The target is a bacterial 2Fe-2S ferredoxin with the sequence: MTMSVKKYDIGWVDAFQSGKLYSIRVAGRKMVLARRGDEFFALRDVCPHQGAKLSSGLLTGEVVAEYPGQQPKLRREGEFLSCPWHGWKIDLRTGCFPLKEPECVRVRRYAVHLEDERVLVALSAKGSLRQSKLD

The starting design is a 92-residue minibinder with the sequence: NPEVYRSFLILKKIKDLREKVHDAIEFAMIFLRDEGYRKGALDMLLSVMEELPEKEREEAYKLYKEFEEKGGTEEAFEKFRDGLFSVVARAQ

The predicted pose of the binder on its target:
Amino acid sequence: MTMSVKKYDIGWVDAFQSGKLYSIRVAGRKMVLARRGDEFFALRDVCPHQGAKLSSGLLTGEVVAEYPGQQPKLRREGEFLSCPWHGWKIDLRTGCFPLKEPECVRVRRYAVHLEDERVLVALSAKGSLRQSKLD
Amino acid sequence: NPEVYRSFLILKKIKDLREKVHDAIEFAMIFLRDEGYRKGALDMLLSVMEELPEKEREEAYKLYKEFEEKGGTEEAFEKFRDGLFSVVARAQ
Repeated sequence: MTMSVKKYDIGWVDAFQSGKLYSIRVAGRKMVLARRGDEFFALRDVCPHQGAKLSSGLLTGEVVAEYPGQQPKLRREGEFLSCPWHGWKIDLRTGCFPLKEPECVRVRRYAVHLEDERVLVALSAKGSLRQSKLD
Repeated sequence: NPEVYRSFLILKKIKDLREKVHDAIEFAMIFLRDEGYRKGALDMLLSVMEELPEKEREEAYKLYKEFEEKGGTEEAFEKFRDGLFSVVARAQ
């Protein structure tokens, strides 16, 4: 049988505030749900650095200076999840943990859909099985 | 340092204390790499950290003293950064 995506209803859109993090459990998996405006992000609730609970962190931007000696700026506000232990930032759009060069260490992301004012998290057995097993 | 002052103004607009302190640490780490901004960056950081409970302020000040003693090595910067974030994490 082909595997299918299953969507899990986790609540009303209005139950979740923009700029906030929530600890959720979906089909036994611990996830952090982040809301930024009308966008939702769901990730595995474990920081790749030392295993901190990401839902205990906070949403913020990234601090950048475009040129040496230039005024630093806070950009992409609400698009980064700052780990509660050591402040390392995970990009919500990619799941990337930027301090593990030369490779990007990724936090597992889960697709989030909005249907009839409900927040639905999608789980794919394909993704989980492919990640955990040799071909 | 006008750049440091402007950064402080940006930080003051942040309402959530934990978010403010997290971003303040990030701004400070950028500035601290330039010896010309070091004093101003530390003053900015400590000013924001004064909004924390007394215990966490005292711990942050201890980390600052240790950083001052070691000078500007990469190890000293990393320890200072990690220590400050650990203090903030305990403040909840």

The site is made mostly of strands and loops. Binder helix 2 lies across target Leu58, Thr60, Val63, Pro72 and Leu74, near target Lys89. Helix 1 meets the target loop around Gln71, and helix 5 meets target Trp85, His86 and Gly87. All structures are computed, and each effect on binding reflects a prediction model's assessment of the interface, not a measurement.

## Round 1: positions 27 and 30

Binder helix 2 takes Phe27 to Leu and Ile30 to Tyr. Both original residues rest against target Val63 and Pro72, and Phe27 also reaches target Leu74. The pair is predicted to diminish binding sharply, so the starting design remains the running best. The variant cannot be placed reliably on the target. Shrinking one side chain while enlarging its neighbor may spoil the nonpolar fit.

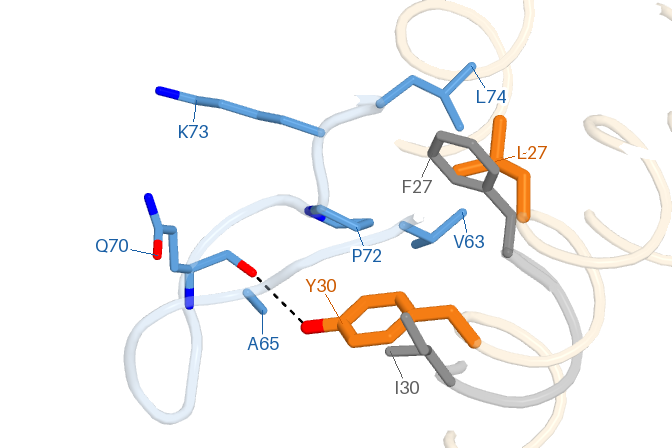
Binder Phe27 to Leu and Ile30 to Tyr, with old side chains gray, new ones orange, and target residues, including Val63, Pro72 and Leu74, blue. Only one of the repeated predictions is pictured each time, with dashes for its possible hydrogen bonds; a bond that most other predictions lack is treated as absent in the text.

## Round 2: positions 3 and 81

The binder substitutions are Glu3 to Ala and Arg81 to Lys. Glu3 lies against target Gln71 and hydrogen bonds to it through its own backbone, while Arg81 bonds to the backbone of target His86. The calculation strongly disfavors the pair. No dependable binding mode emerges, and either shorter side chain could be responsible.

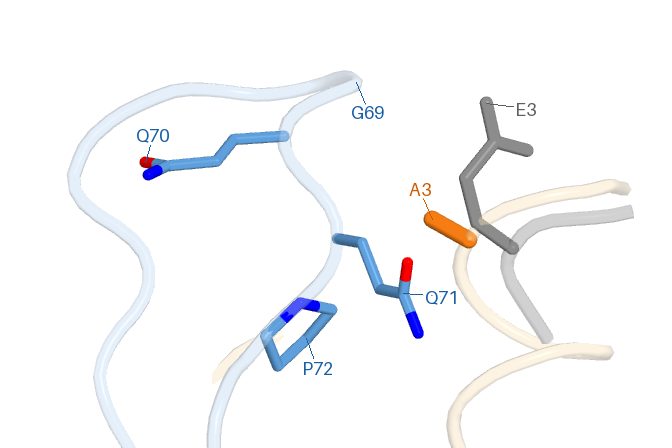
Binder Glu3 to Ala beside target Gln70 and Gln71.

## Round 3: positions 22 and 81

Binder His22 to Glu is combined with Arg81 to Ala. His22 contacts target Leu58 and hydrogen bonds to target Ser82, and Arg81 bonds to the target His86 backbone. The modelled interaction gets much weaker, and its geometry is uncertain. Loss of the histidine ring, the arginine's hydrogen bond donors, or both may be the cause.

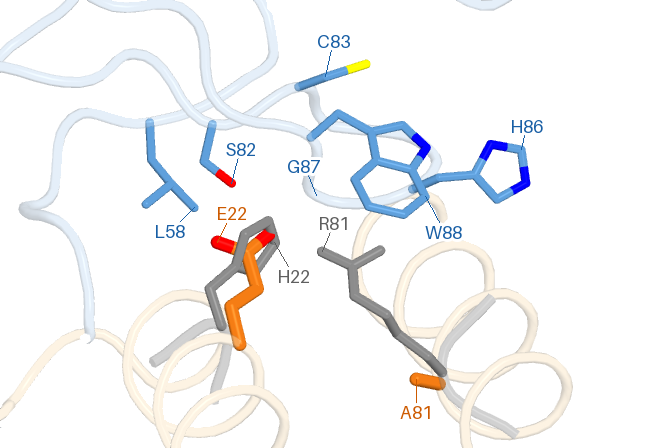
Binder His22 to Glu and Arg81 to Ala, overlaid on the earlier pose, near target Leu58, Ser82 and His86.

## Round 4: position 3

Glu3 to Asp shortens the binder side chain lying against target Gln71 while keeping its charge. This is predicted to impair binding. The new contacts cannot be assigned with confidence, but aspartate plausibly offers less carbon surface to the target loop.

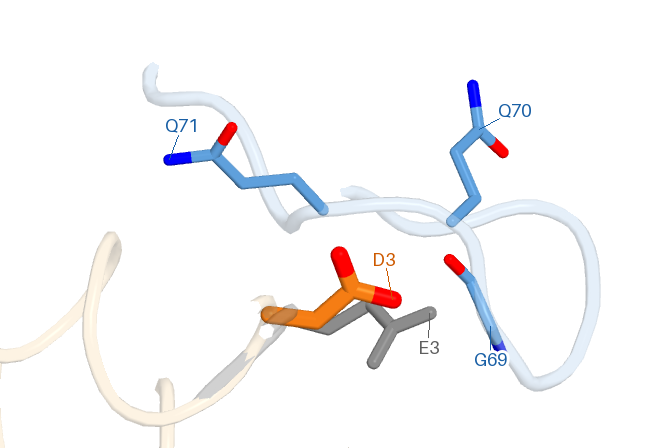
Binder Glu3 to Asp beside target Gly69, Gln70 and Gln71.

## Round 5: position 2

Pro2 to Leu alters the start of binder helix 1, where the proline only grazes target Gln71. The substitution is heavily disfavored by the calculation, and the binder has no well-defined placement. So slight a contact does not explain the result, though proline often suits a helix's first turn and may help shape this one.

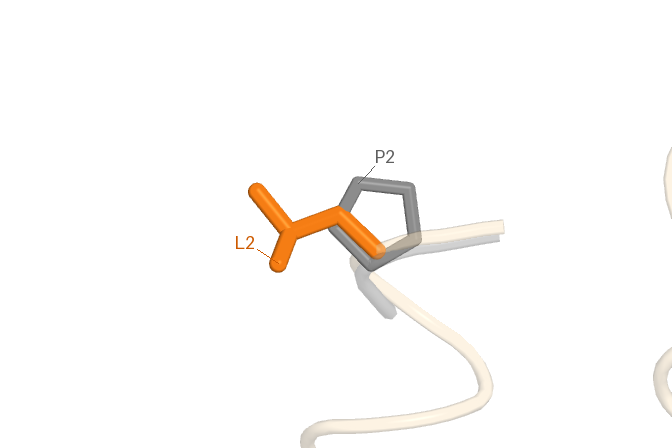
Binder Pro2 to Leu, with no target residue close enough to draw.

## Round 6: positions 30 and 85

The binder takes Ile30 to Arg and Phe85 to Val. Ile30 sits against target Val63 and Pro72, and Phe85 against target His86 and Gly87. Together they are predicted to impair binding severely, leaving no trustworthy pose. A charge on a nonpolar patch and the loss of a broad ring are both possible causes.

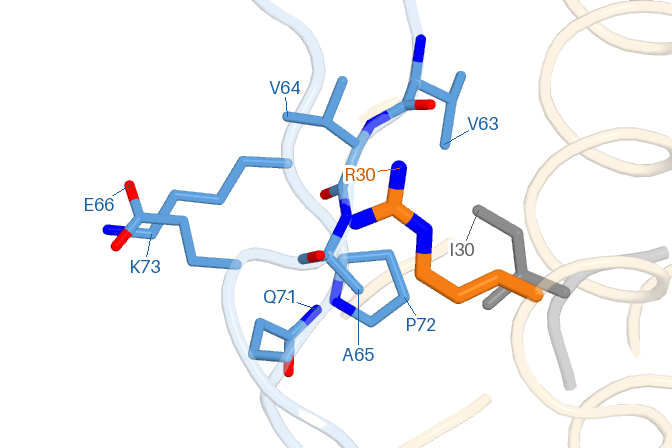
Binder Ile30 to Arg, overlaid on the earlier pose, near target Val63, Ala65 and Pro72.

## Round 7: positions 3 and 30

Binder Glu3 to Ala, at the contact with target Gln71, is now paired with Ile30 to Leu, at the contact with target Val63 and Pro72. The modelled interaction becomes far weaker, with no clear docking arrangement. Leucine's different branching may fit less well, but the alanine could equally account for the loss.

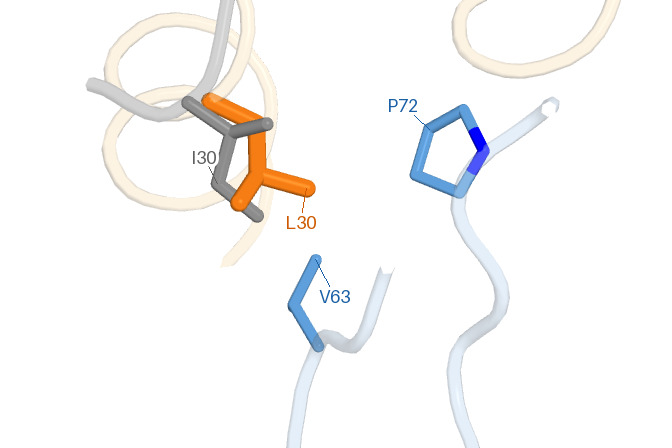
Binder Ile30 to Leu beside target Val63 and Pro72.

## Round 8: position 85

Phe85 to Ile replaces the ring on binder helix 5 that covers target His86 and Gly87. On its own, it is predicted to diminish binding greatly. The variant's placement is uncertain. In this design, a flat ring may cover the exposed glycine backbone better than a branched side chain does.

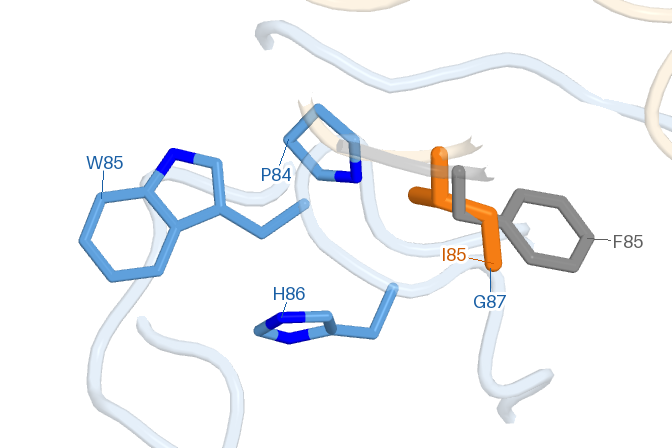
Binder Phe85 to Ile, overlaid on the earlier pose, near target Trp85, His86 and Gly87.

## Round 9: positions 14 and 19

The binder substitutions are Ile14 to Met, in a loop that brushes target Leu74, and Glu19 to Asp, where helix 2 meets target Leu58. The pair is strongly disfavored by the calculation. Without a reliable model of the complex, the contacts offer no explanation.

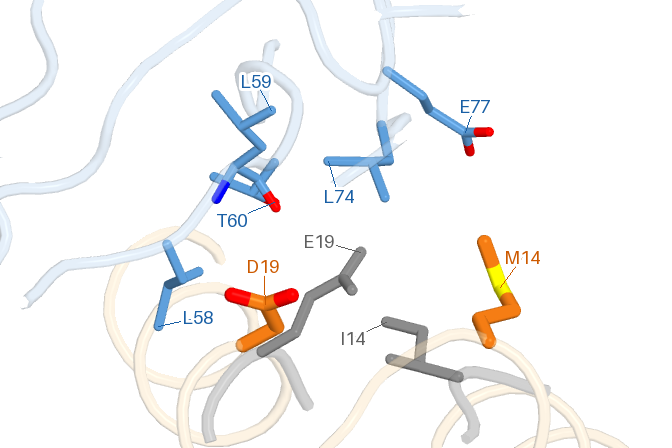
Binder Ile14 to Met and Glu19 to Asp, overlaid on the earlier pose, near target Leu58, Leu74 and Glu77.

## Round 10: positions 22 and 68

Binder His22 to Glu recurs, this time with Glu68 to Gln in helix 4. His22 engages target Leu58 and Ser82, whereas Glu68 has no consistent partner on the target. The modelled interaction is much weaker and its pose unresolved, so the starting design is still the running best. The His22 substitution is the likelier cause, since it lies in the interface and is shared with round 3, but it is never tested alone.

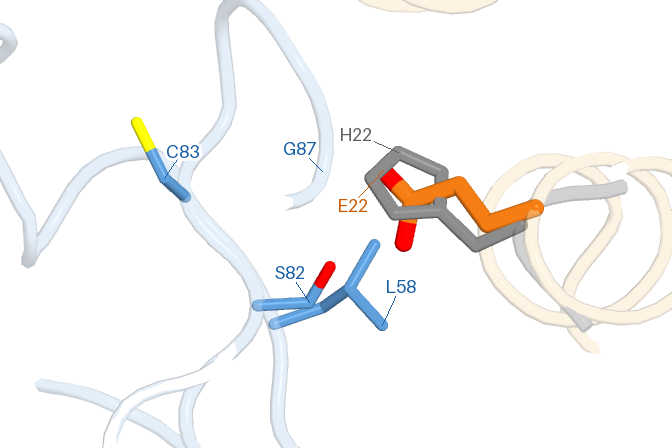
Binder His22 to Glu, overlaid on the earlier pose, near target Leu58 and Ser82.

## Round 11: position 3

Glu3 to Met removes the charge from the binder side chain next to target Gln71. It is predicted to improve binding, and the variant becomes the running best. Met3 keeps the backbone hydrogen bond and lies against both Gln70 and Gln71 of the target. A long, uncharged side chain probably follows this loop more closely, consistent with the poorer result for the short, charged aspartate.

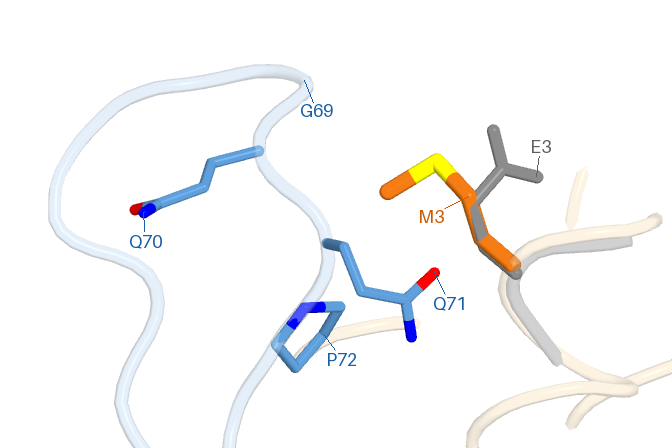
Binder Glu3 to Met beside target Gly69, Gln70 and Gln71.

## Round 12: positions 19 and 43

Binder Glu19 to Leu comes with Asp43 to Asn in helix 3. Glu19 leans on target Leu58, and Asp43 makes no lasting target contact. The calculation disfavors the pair, and neither is kept. Leu19 contacts target Thr60 instead. Binder Met3 and His22 add contacts with target Gly69 and Ser82, respectively, while binder Asp23 gains a hydrogen bond to target Thr60 but loses its salt bridge to target Lys89. Leaving that lysine unpaired may outweigh the gains.

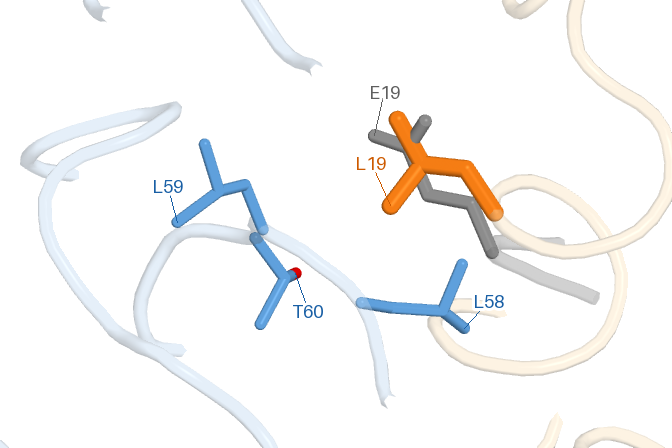
Binder Glu19 to Leu beside target Leu58, Leu59 and Thr60.

## Round 13: position 1

Asn1 to Ser changes the binder's first residue, which has no persistent contact with the target. The substitution is predicted to impair binding markedly and is dropped. The complex can no longer be modelled with confidence, and no contact accounts for this.

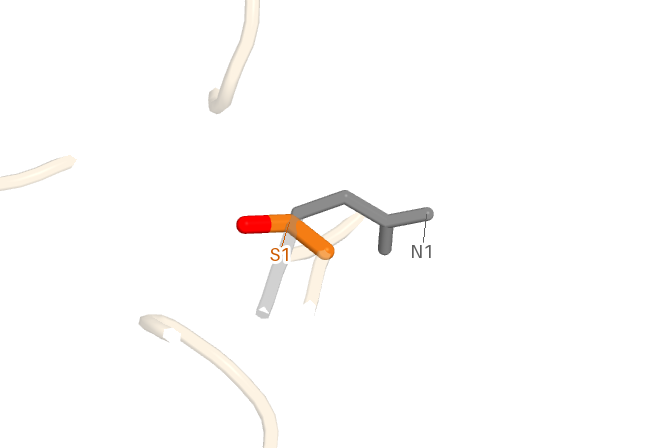
Binder Asn1 to Ser, with no target residue near enough to show.

## Round 14: positions 6 and 26

The binder takes Arg6 to Asn and Glu26 to Asp. Arg6 lies against target Gln71, and Glu26 against target Val63. The modelled interaction gets much stronger, and both substitutions join Met3 in the running best. Asn6 hydrogen bonds to target Gln71, while Asp26 keeps the Val63 contact and forms a salt bridge with target Lys89. Binder Ile30 also reaches target Ala65. The shorter side chains seem to position their polar groups better, although their contributions cannot be separated.

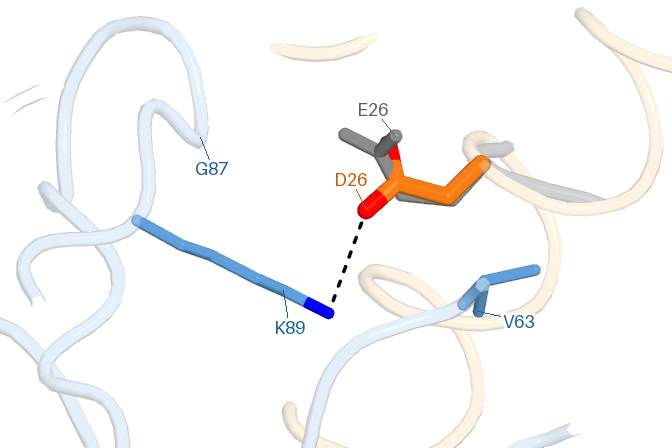
Binder Glu26 to Asp beside target Val63, Gly87 and Lys89.

## Round 15: positions 86 and 87

Binder helix 5 takes Ser86 to Met and Val87 to Ala. Ser86 skims target Trp85 and His86, and Val87 has no regular target contact. The pair is predicted to diminish binding substantially and is discarded. Neither new residue engages the target steadily. Binder Arg81 loses its hydrogen bonds to the backbone of target His86 and Gly87, binder Glu19 comes near the like charge of target Glu77, and binder Asp23 gains contact with target Leu74. These scattered changes suggest an indirect effect on how the binder sits.

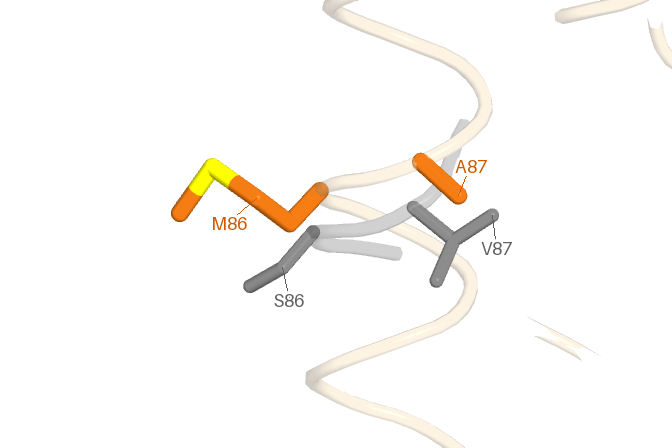
Binder Ser86 to Met and Val87 to Ala, with the old binder overlaid on the new pose and no target residue close enough to draw.

## Round 16: position 85

Phe85 to Arg puts a flexible, charged side chain where the binder's ring meets target His86 and Gly87. The calculation strongly disfavors it, and the running best is unchanged. No credible pose results. Arginine may be costly to shield from water here, since neither of these target residues offers a negative charge.

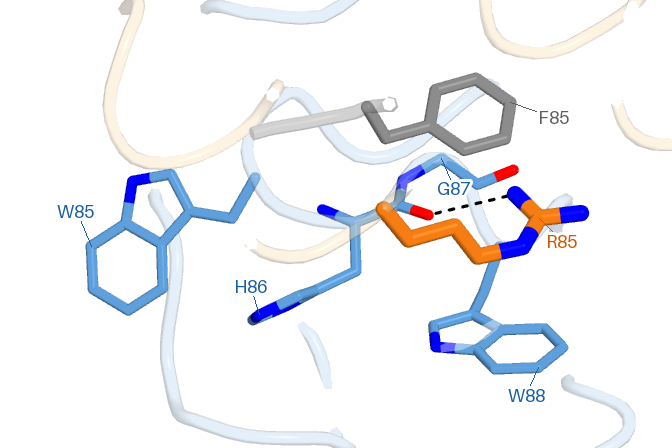
Binder Phe85 to Arg beside target Trp85, His86 and Gly87.

## Round 17: positions 23 and 47

Binder Asp23 to Ile is paired with Ser47 to Lys in helix 3. Asp23 forms a salt bridge with target Lys89, and Ser47 has no stable target contact. The pair is predicted to boost binding and is carried into the running best. Ile23 nestles among target Thr60, Val63 and Leu74, while Lys47 stays out of the interface. Binder Phe27 loses contact with target Leu74, and binder Arg81 loses its bonds to the target His86 and Gly87 backbone.

The new nonpolar packing is the likelier source of the gain, though it is not isolated. Giving up the salt bridge may be affordable because binder Asp26 now pairs with target Lys89, a partner that was absent in round 12.

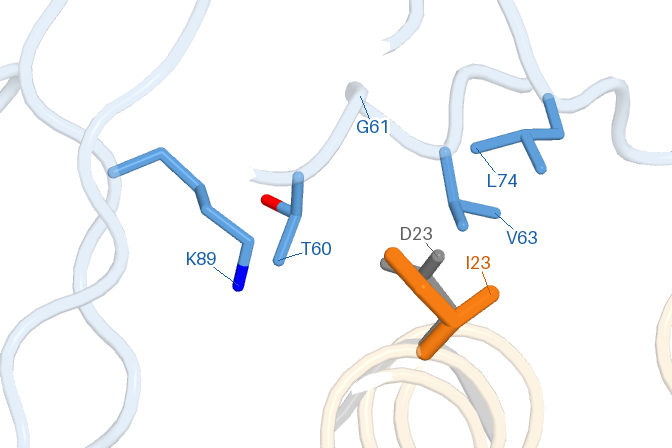
Binder Asp23 to Ile among target Thr60, Val63, Leu74 and Lys89.

## Round 18: positions 10 and 82

The binder substitutions are Ile10 to Trp and Asp82 to Ser. Ile10 rests on target Leu74, and Asp82 lightly contacts target Trp85 and His86. The modelled interaction weakens greatly, so neither is retained. Trp10 meets target Pro72 instead, and the new serine only brushes target His86. Binder Arg81 regains its bond to the target His86 backbone, but binder Met3, Asn6 and Ser7 all lose their hydrogen bonds to target Gln71. The bulky indole probably displaces helix 1 from that loop.

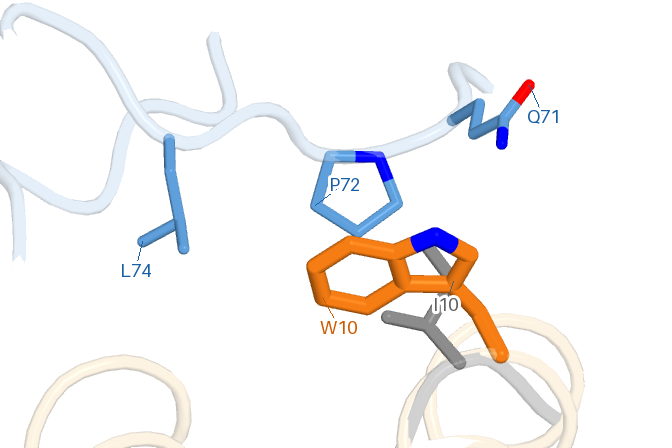
Binder Ile10 to Trp, with the old binder overlaid on the new pose, near target Gln71, Pro72 and Leu74.

## Round 19: positions 3 and 85

Binder Met3 to Glu is combined with Phe85 to Ile. Met3 now lies along target Gly69, Gln70 and Gln71, and Phe85 covers target His86 and Gly87. Predicted binding is essentially unchanged, and the running best stands. Glu3 retains only the contact and backbone hydrogen bond with target Gln71. Ile85 touches only target His86, against which binder Asp82 now also settles. Both residues fared worse than their alternatives in rounds 8 and 11, so the interactions gained since then may make these positions more tolerant.

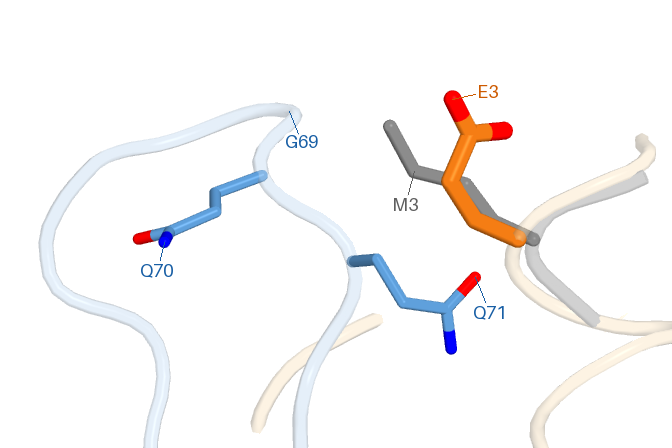
Binder Met3 to Glu beside target Gly69, Gln70 and Gln71.

## The final design and the target's preferences

The best design overall comes from round 17 and is predicted to bind far better than the start, with a confidently modelled interface. It carries Glu3 to Met, Arg6 to Asn, Asp23 to Ile, Glu26 to Asp and Ser47 to Lys.

Its sequence is: NPMVYNSFLILKKIKDLREKVHIAIDFAMIFLRDEGYRKGALDMLLKVMEELPEKEREEAYKLYKEFEEKGGTEEAFEKFRDGLFSVVARAQ

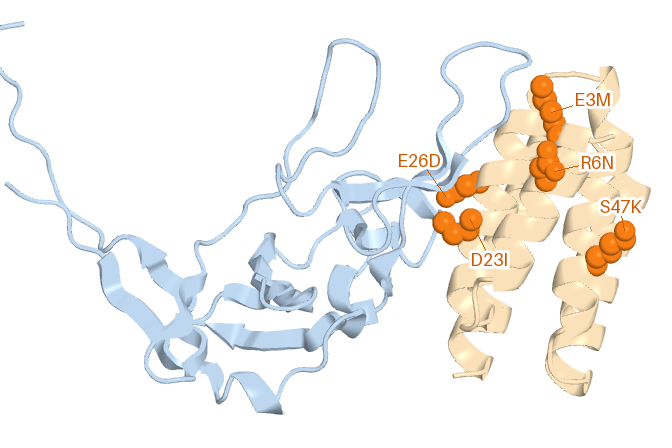
The final complex, with the target pale blue, the binder pale orange, and side chains that differ from the start as orange spheres.

The predictions favor a nonpolar face on binder helix 2, with Ile23, Phe27, Ile30 and Phe31 covering the patch formed by target Thr60, Val63, Ala65, Pro72 and Leu74, assisted by binder Ile10. Polar side chains border this face. A short acid at binder position 26 pairs with target Lys89, binder His22 hydrogen bonds to target Ser82, and binder Arg18 bonds to the backbone of target Ser56 and Gly57.

On helix 1, the favored arrangement is a long, uncharged residue at position 3 and small hydrogen-bonding residues at positions 6 and 7, all gathered around target Gln71. On helix 5, phenylalanine at position 85 is the most dependable cover for target His86 and Gly87, although isoleucine is tolerated in one later combination.

The predictions argue against aspartate at binder position 3, arginine at position 85, and serine and leucine at positions 1 and 2, respectively, even though those two sites have little target contact. With less certainty, because the substitutions came in pairs, they also argue against a bulky ring at position 10, an acid at position 22, replacing Ile30, and leaving target Lys89 without an acidic partner.